Editing a minibinder against a Bacillales MPN domain protein

The target, an MPN domain-containing protein from Bacillales: MNGIRDVVREEQPRERLLLEGAGSLSNRELLAVLLRTGSKEETVLKLSDKILHQFDGLRMLKDATLEELISIHGVGISKASQLMAAFELGRRMVRLEYQNRYSIRSPEDCAKYMMEEMRFLQQEHFVCLYLNTKNQVIHRQTIFIGSLNTSIVHPREVFKEAFRRAAASIICLHNHPSGDPLSIV

The starting binder, 92 residues long: DDRDFIFLIVELDDRDGGEPALRVIFYSADLGRPVLARVRRDDDTLDVDLIGPPERQEEFLADPDYREMLEVIARAYADYYGFDGFRIREAR

Folding the sequences together gives this model.
């Protein structure tokens, strides 16, 4: 292909998306499209690199809070809101694919279903999956976030939701996030 | 790997003459086999009876993660049906 075009086009992720499709773009290029502009001090591609570096790639970025995002110089409320909305839409798309006609026949199937959503969470989550008699997921609900010993939210909702939806069974999941930053030194 | 996720399967069973009964099945990749629990009413409290070999039950309860998950489900059941509290019981 054209070497001159390649050099010039490194700064135009949106144009590459239109010509080659989103699947051809790197994570930094995808972020650059979402962010649209850089800051006064740096290009949108450099800002995207900085964001990816801060969050160890996509692994931690998917659960970034508003406060964590705006702590990055060049990321204000507008850019942070755009990123958070995009990540939430992505989570919902994955959930829809797995909730529709997805059957859990073993604990391993459940682990696979939840791996990408819970493996990188920064906090402990307690999640309930509600299954029909065909072992298909009909509902997913996060019961609480944080330590199991904290007084968070209504445990009675676990069974209220089960009976409201006529669930045959409930799968309860609890994750322990690895790599606690406070324990690394 | 497997320490990152803990799974509890709760089967809803209402076979006890119109009174709710709960069959809880614990799955853990670490244990390799399920530990069963049956929830029964005892006056104003809820008895959670573990079922299975005693040494397996001890391994299960020694792990705070599994114990905490069982306690969350037992509390949720007790709160929903209006029990004052619950008690986890091992086979002896």
């Amino acid at each position: 292909m054209n070497g001159i075009r390649d050099v010039v086009r490194e700064e135009q992720p949106r144009e590459r998306l239109l010509l080659e499709g989103a699947g051809s773009l790197s994570n930094r290029e995808l972020l650059a499209v979402l962010l649209r502009t850089g800051s006064k001090e740096e290009t949108v591609l450099k800002l995207s690199d900085k964001i990816l570096h801060q969050f160890d790639g996509l692994r931690m970025l998917k659960d970034a809070t508003l406060e964590e995002l705006i702590s990055i110089h060049g990321v204000g409320i507008s850019k942070a809101s755009q990123l958070m909305a995009a990540f939430e839409l992505g989570r919902r798309m994955v959930r829809l694919e797995y909730q529709n006609r997805y059957s859990i026949r073993s604990p391993e199937d459940c682990a696979k279903y939840m791996m990408e959503e819970m493996r990188f969470l920064q906090q402990e989550h307690f999640v309930c999956l509600y299954l029909n008699t065909k072992n298909q997921v009909i509902h997913r609900q996060t019961i609480f976030i944080g330590s199991l010993n904290t007084s968070i939210v209504h445990p009675r909702e676990v069974f209220k939701e089960a009976f409201r939806r006529a669930a045959a069974s409930i799968i309860c999941l609890h994750n322990h996030p690895s790599g606690d930053p406070l324990s690394i030194v | 790997d497997d320490r990152d996720f803990i799974f509890l399967i709760v089967e809803l069973d209402d076979r006890d003459g119109g009174e709710p009964a709960l069959r809880v099945i614990f799955y853990s990749a670490d244990l390799g086999r399920p530990v069963l629990a049956r929830v029964r009413r005892d006056d104003d409290t809820l008895d959670v009876d573990l079922i299975g070999p005693p040494e397996r039950q001890e391994e299960f309860l020694a792990d705070p993660d599994y114990r905490e998950m069982l306690e969350v489900i037992a509390r949720a059941y007790a709160d929903y049906y209006g029990f004052d509290g619950f008690r986890i019981r091992e086979a002896r």

The binder's first strand pairs through backbone hydrogen bonds with the target from Ala168 to His176. Its second helix lies across target residues including Phe126, Pro155, Phe159 and Phe163, and its second strand reaches Pro107 and Phe159. Throughout, residues numbered below 100 belong to the binder and those above 100 to the target.

All structures here are computer models, and their effects on binding are predicted, not measured. Each round edits the incumbent, the best design so far, and is compared with it.

Round 1. A76I enlarges a helix alanine that rests against the target's Pro155, Val158 and Phe159. The modelled interface deteriorates, and the edit is dropped. No reliable arrangement of the complex emerges, but a branched side chain probably crowds a spot where the helix sits close to the target.

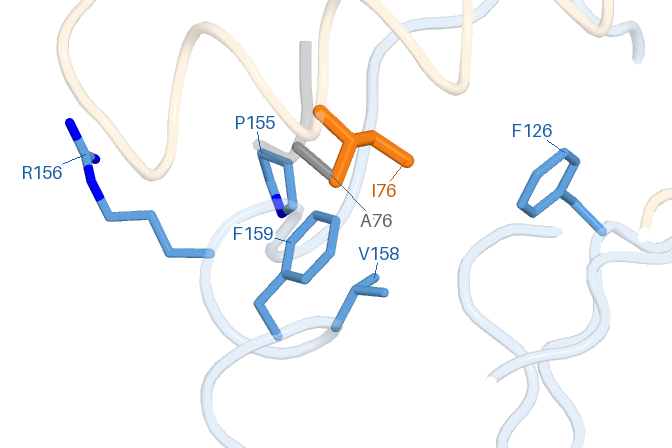
A76I beside target Pro155, Val158 and Phe159, with the old side chain gray, the new one orange and the target's residues blue. Here and below, any dashes link polar atoms that lie close in one sampled model; the description keeps to bonds found in a majority of the models.

Round 2. L22A shortens a second-strand leucine that touches the target's Phe159. This is predicted to be harmful, so Leu22 stays. The binder's placement becomes uncertain, perhaps because alanine cannot reach the ring and leaves a hydrophobic gap.

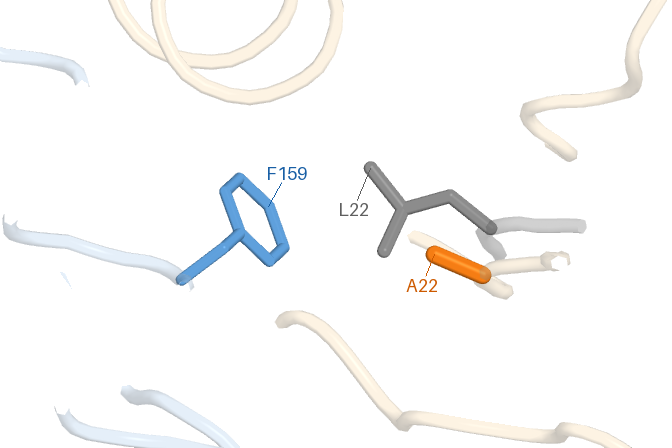
L22A beside target Phe159.

Round 3. I6F, L12I and D79S arrive together. Ile6 makes a backbone hydrogen bond with the target's His174, Leu12 makes one with Ala168 while contacting Phe159, Ala168 and Ile170, and Asp79 lies against Arg156. The modelled interface improves, and all three edits enter the incumbent. Both backbone bonds survive. Phe6 adds contact with His176, Ile12 now rests on Phe163 and Ile170, and Ser79 touches Pro155 as well as Arg156. Better packing may explain the gain, though no single edit can take the credit.

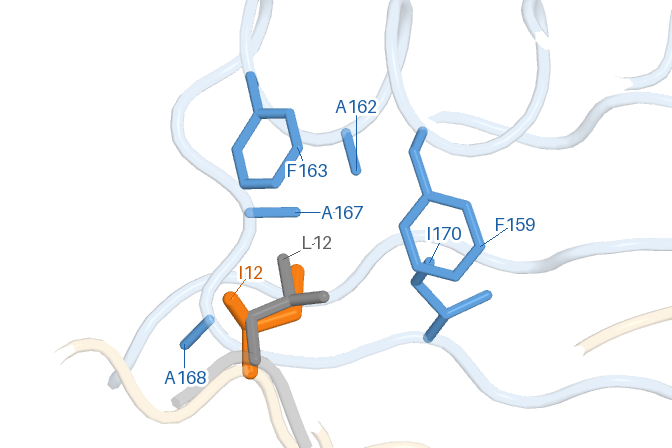
L12I among target Phe159, Phe163, Ala168 and Ile170.

Round 4. F5M replaces a first-strand ring lying against the target's Met114, Met115, Met118 and Asn175. The edit is predicted to be harmless but no advance, and Phe5 is retained. Met5 meets Met118, Leu173 and Asn175, while the binder's Ile9 loses touch with Ile171. A flexible hydrophobic chain seems an adequate substitute here.

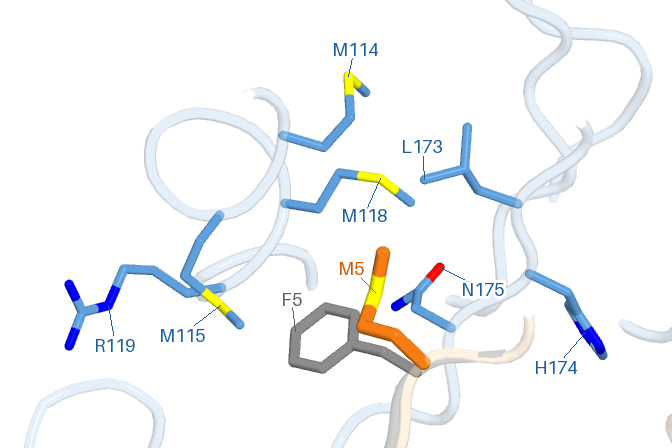
F5M near target Met114, Met115, Met118, Leu173 and Asn175.

Round 5. V10N alters a valine that both packs against the target's Ile170 and hydrogen-bonds to its backbone. The modelled interface deteriorates sharply, leaving the incumbent in place. There is no dependable structure to inspect. Valine favors strands and suits a greasy neighbor, whereas asparagine would likely bury an amide without partners.

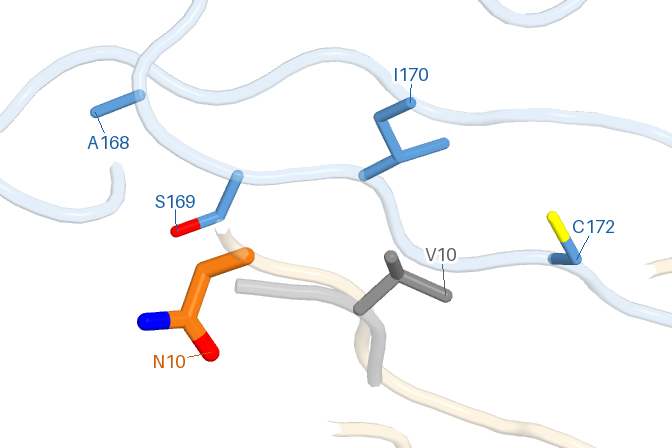
V10N beside target Ile170 and Cys172.

Round 6. F7L removes a ring that contacts the target's Pro107, Cys110 and Leu173. The prediction is that this is harmful, and Phe7 remains. Leu7 keeps Pro107 and Cys110 but trades Leu173 for Ile171. In the binder's helix, Ser79 gains a backbone hydrogen bond to Arg156, while Asp65 and Glu68 lose their packing against His176 and Leu148. Leucine may fill the space between the target's helix and strand less fully.

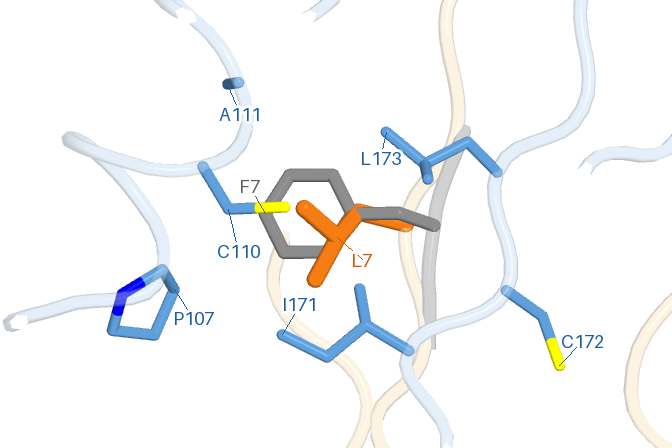
F7L among target Pro107, Cys110, Ile171 and Leu173.

Round 7. I73T changes a helix isoleucine touching the target's Phe159 and Cys172. A large deterioration of the modelled interface follows, and the edit is discarded. The complex cannot be modelled with confidence. Threonine presumably removes hydrophobic bulk and puts a hydroxyl in nonpolar surroundings.

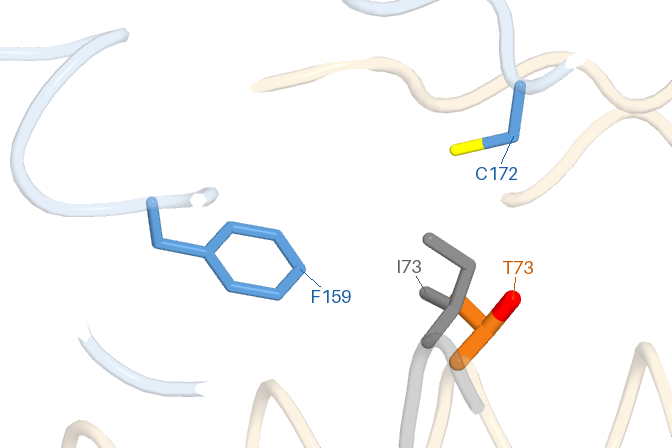
I73T near target Phe159 and Cys172.

Round 8. Y77L, a helical turn further on, replaces a tyrosine resting against the target's Phe159. It is predicted to be very harmful, so Tyr77 is kept. With the binding geometry unresolved, one can only infer that leucine lacks the reach or the aromatic face this contact needs.

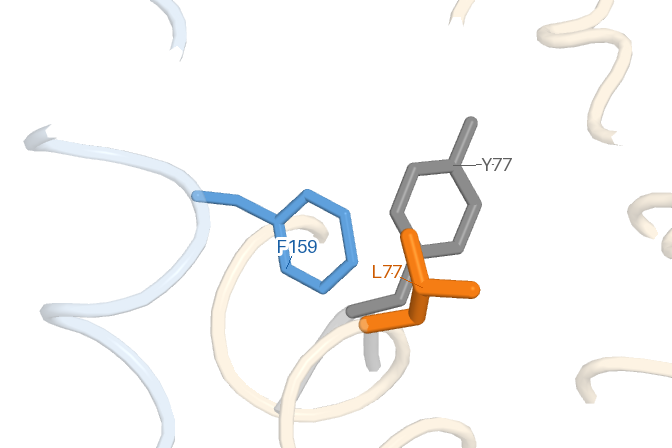
Y77L beside target Phe159.

Round 9. L8Y, I12V and Y81F are made at once. Leu8 has both a backbone hydrogen bond and packing with the target's Cys172, Ile12 bonds to the Ala168 backbone and contacts Phe163 and Ile170, and Tyr81 only grazes Phe163. The modelled interface deteriorates badly, and none is adopted. No trustworthy complex results. Tyrosine could be too bulky beside Cys172, but the other edits may also be responsible.

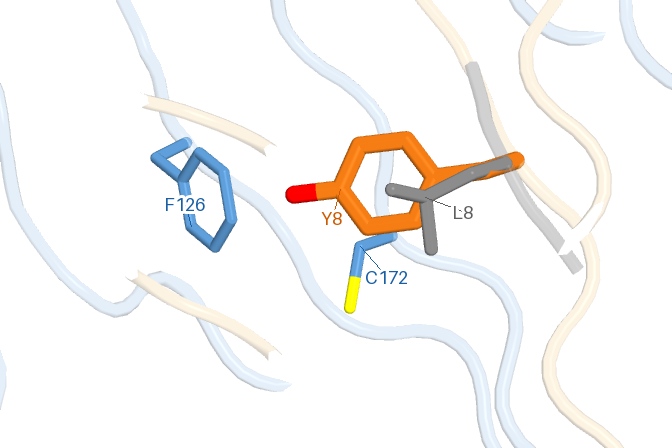
L8Y near target Phe126 and Cys172.

Round 10. L22F puts a ring in place of the leucine that touches the target's Phe159. The edit is predicted to be harmful and is set aside. Phe22 still meets Phe159, so the contacts do not explain the loss. Since alanine also fares worse, the space may suit a side chain of about leucine's size.

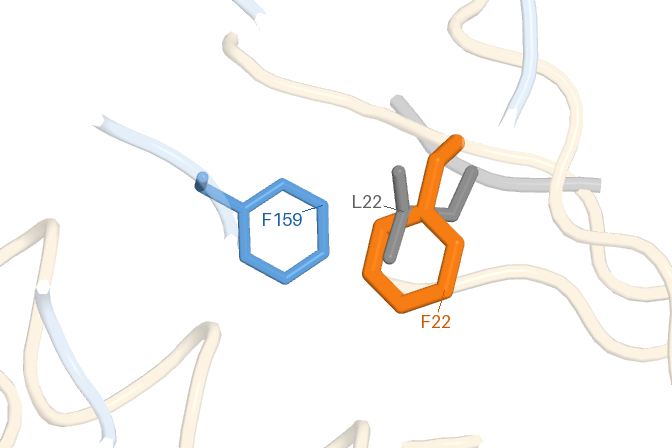
L22F beside target Phe159.

Round 11. A76P revisits the alanine nestled against the target's Pro155, Val158 and Phe159. Here the modelled interface deteriorates severely, and Ala76 stays. The binder has no well-defined placement. Proline lacks the backbone NH that a helix relies on, so it probably distorts the helix, in addition to being bulkier than alanine.

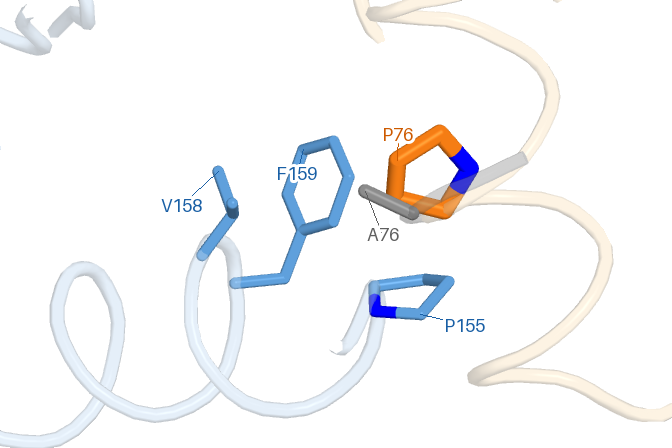
A76P beside target Pro155, Val158 and Phe159.

Round 12. L8A trims the leucine that lies against the target's Cys172 and pairs with its backbone. This is predicted to be helpful, and Ala8 joins the incumbent. The backbone bond persists without the side-chain packing. The binder's Val10 gains contact with Phe159, although Asp4 loses its backbone bond to His176 and Ile9 its contact with Ile171. A smaller side chain may let the two proteins settle together more comfortably.

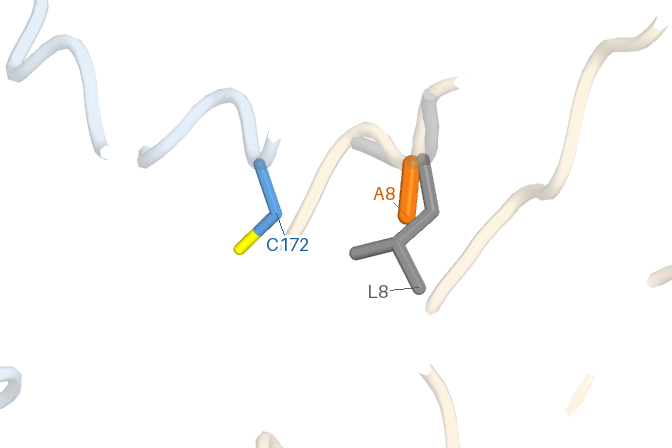
L8A beside target Cys172.

Round 13. Y80F removes the hydroxyl from a helix tyrosine lying across the target's Phe159, Lys160 and Phe163. The modelled interface deteriorates, so the incumbent stands. Phe80 touches the same residues, which leaves the cause unclear. The hydroxyl might suit a partly exposed spot near the lysine.

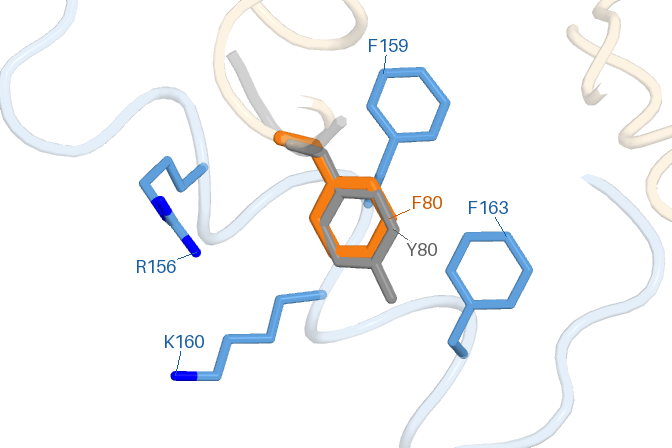
Y80F among target Arg156, Phe159, Lys160 and Phe163.

Round 14. F5Y, F7L and S79R are combined. In this incumbent, Phe5 touches the target's Ala111, Phe7 contacts Pro107, Cys110, Met114 and Leu173, and Ser79 meets Pro155 and Arg156. The set is predicted to be harmful and is not carried forward. Tyr5 adds Met115 and Leu173, Leu7 contacts only Cys110 and Ile171, and Arg79 keeps only Pro155. The binder's Asp4 regains its backbone bond to His176, while Met69 loses His174. F7L is a suspect, given round 6, but Arg79 could also be repelled by Arg156.

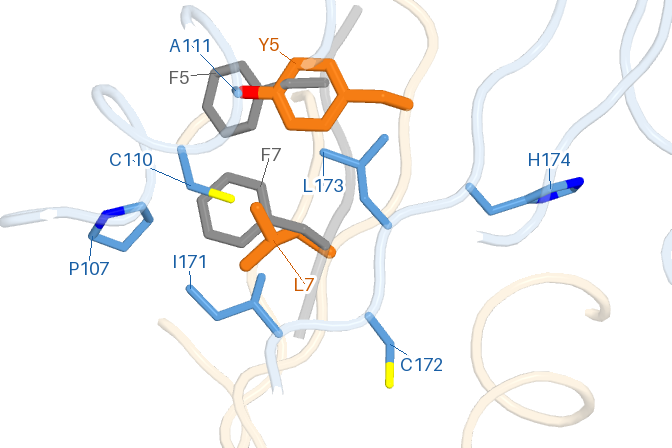
F7L and F5Y near target Pro107, Cys110, Ala111, Ile171 and Leu173.

Round 15. F6N replaces a ring that by now only brushes the target's Met114, Leu173 and His174. The modelled interface improves, giving a new incumbent. Asn6 makes the backbone bond with His174 and also hydrogen-bonds to His176. Elsewhere in the binder, Asp4 recovers its backbone bond to His176, Phe5 meets Met115 and Ile9 meets Ile171, while Asp65 loses a hydrogen bond to His176 and Met69 its contact with His174. A small amide likely suits these histidines and helps the strands pair.

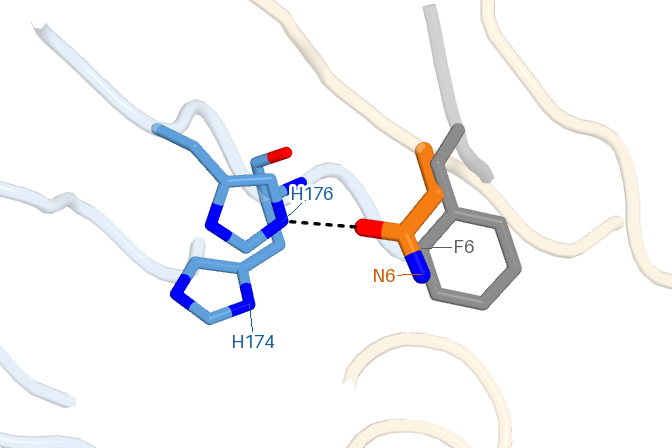
F6N beside target His174 and His176.

Round 16. Y80F is tried in the updated incumbent, where Tyr80 still contacts the target's Phe159, Lys160 and Phe163. It is predicted to be very harmful, and the tyrosine stays. Phe80 keeps those neighbors and adds Arg156, and the binder's Met69 regains His174. However, Asn6 loses its hydrogen bond to His176, Ile9 its contact with Cys110, and Ile12 its backbone bond to Ala168. The hydroxyl appears to matter, though its link to these strand changes is unexplained.

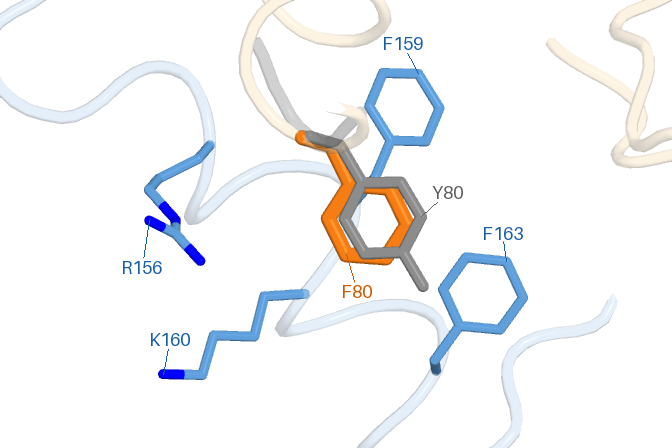
Y80F near target Arg156, Phe159, Lys160 and Phe163.

The best design comes from round 15. It differs from the start by I6N, L8A, L12I and D79S, and its interface is confidently modelled and predicted to be much better.

Its sequence: DDRDFNFAIVEIDDRDGGEPALRVIFYSADLGRPVLARVRRDDDTLDVDLIGPPERQEEFLADPDYREMLEVIARAYASYYGFDGFRIREAR

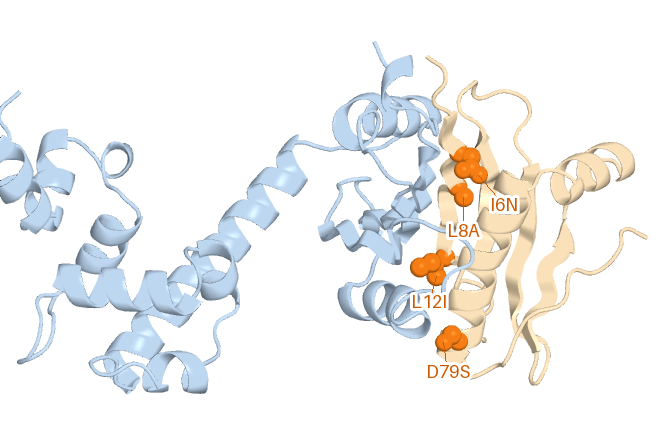
The whole final complex, with the target pale blue, the binder pale orange and side chains that differ from the start as orange spheres.

For this target, the predictions favor a binder strand paired through positions 4, 6, 8, 10 and 12. They prefer a small polar asparagine at 6 beside the target's histidines, alanine at 8 against Cys172, and hydrophobic valine at 10 against Ile170. Position 7 does better with phenylalanine than leucine, while 5 accepts phenylalanine or methionine.

Around the target's Phe159, they favor leucine at 22, isoleucine at 73, compact alanine at 76, and tyrosines at 77 and 80. Ile12 and Ser79 are supported only as part of a combined change. The edits to avoid, by these predictions, are polar replacements at 10 or 73, bulk or proline at 76, resizing 22, and losing the ring at 7 or 77 or the hydroxyl at 80.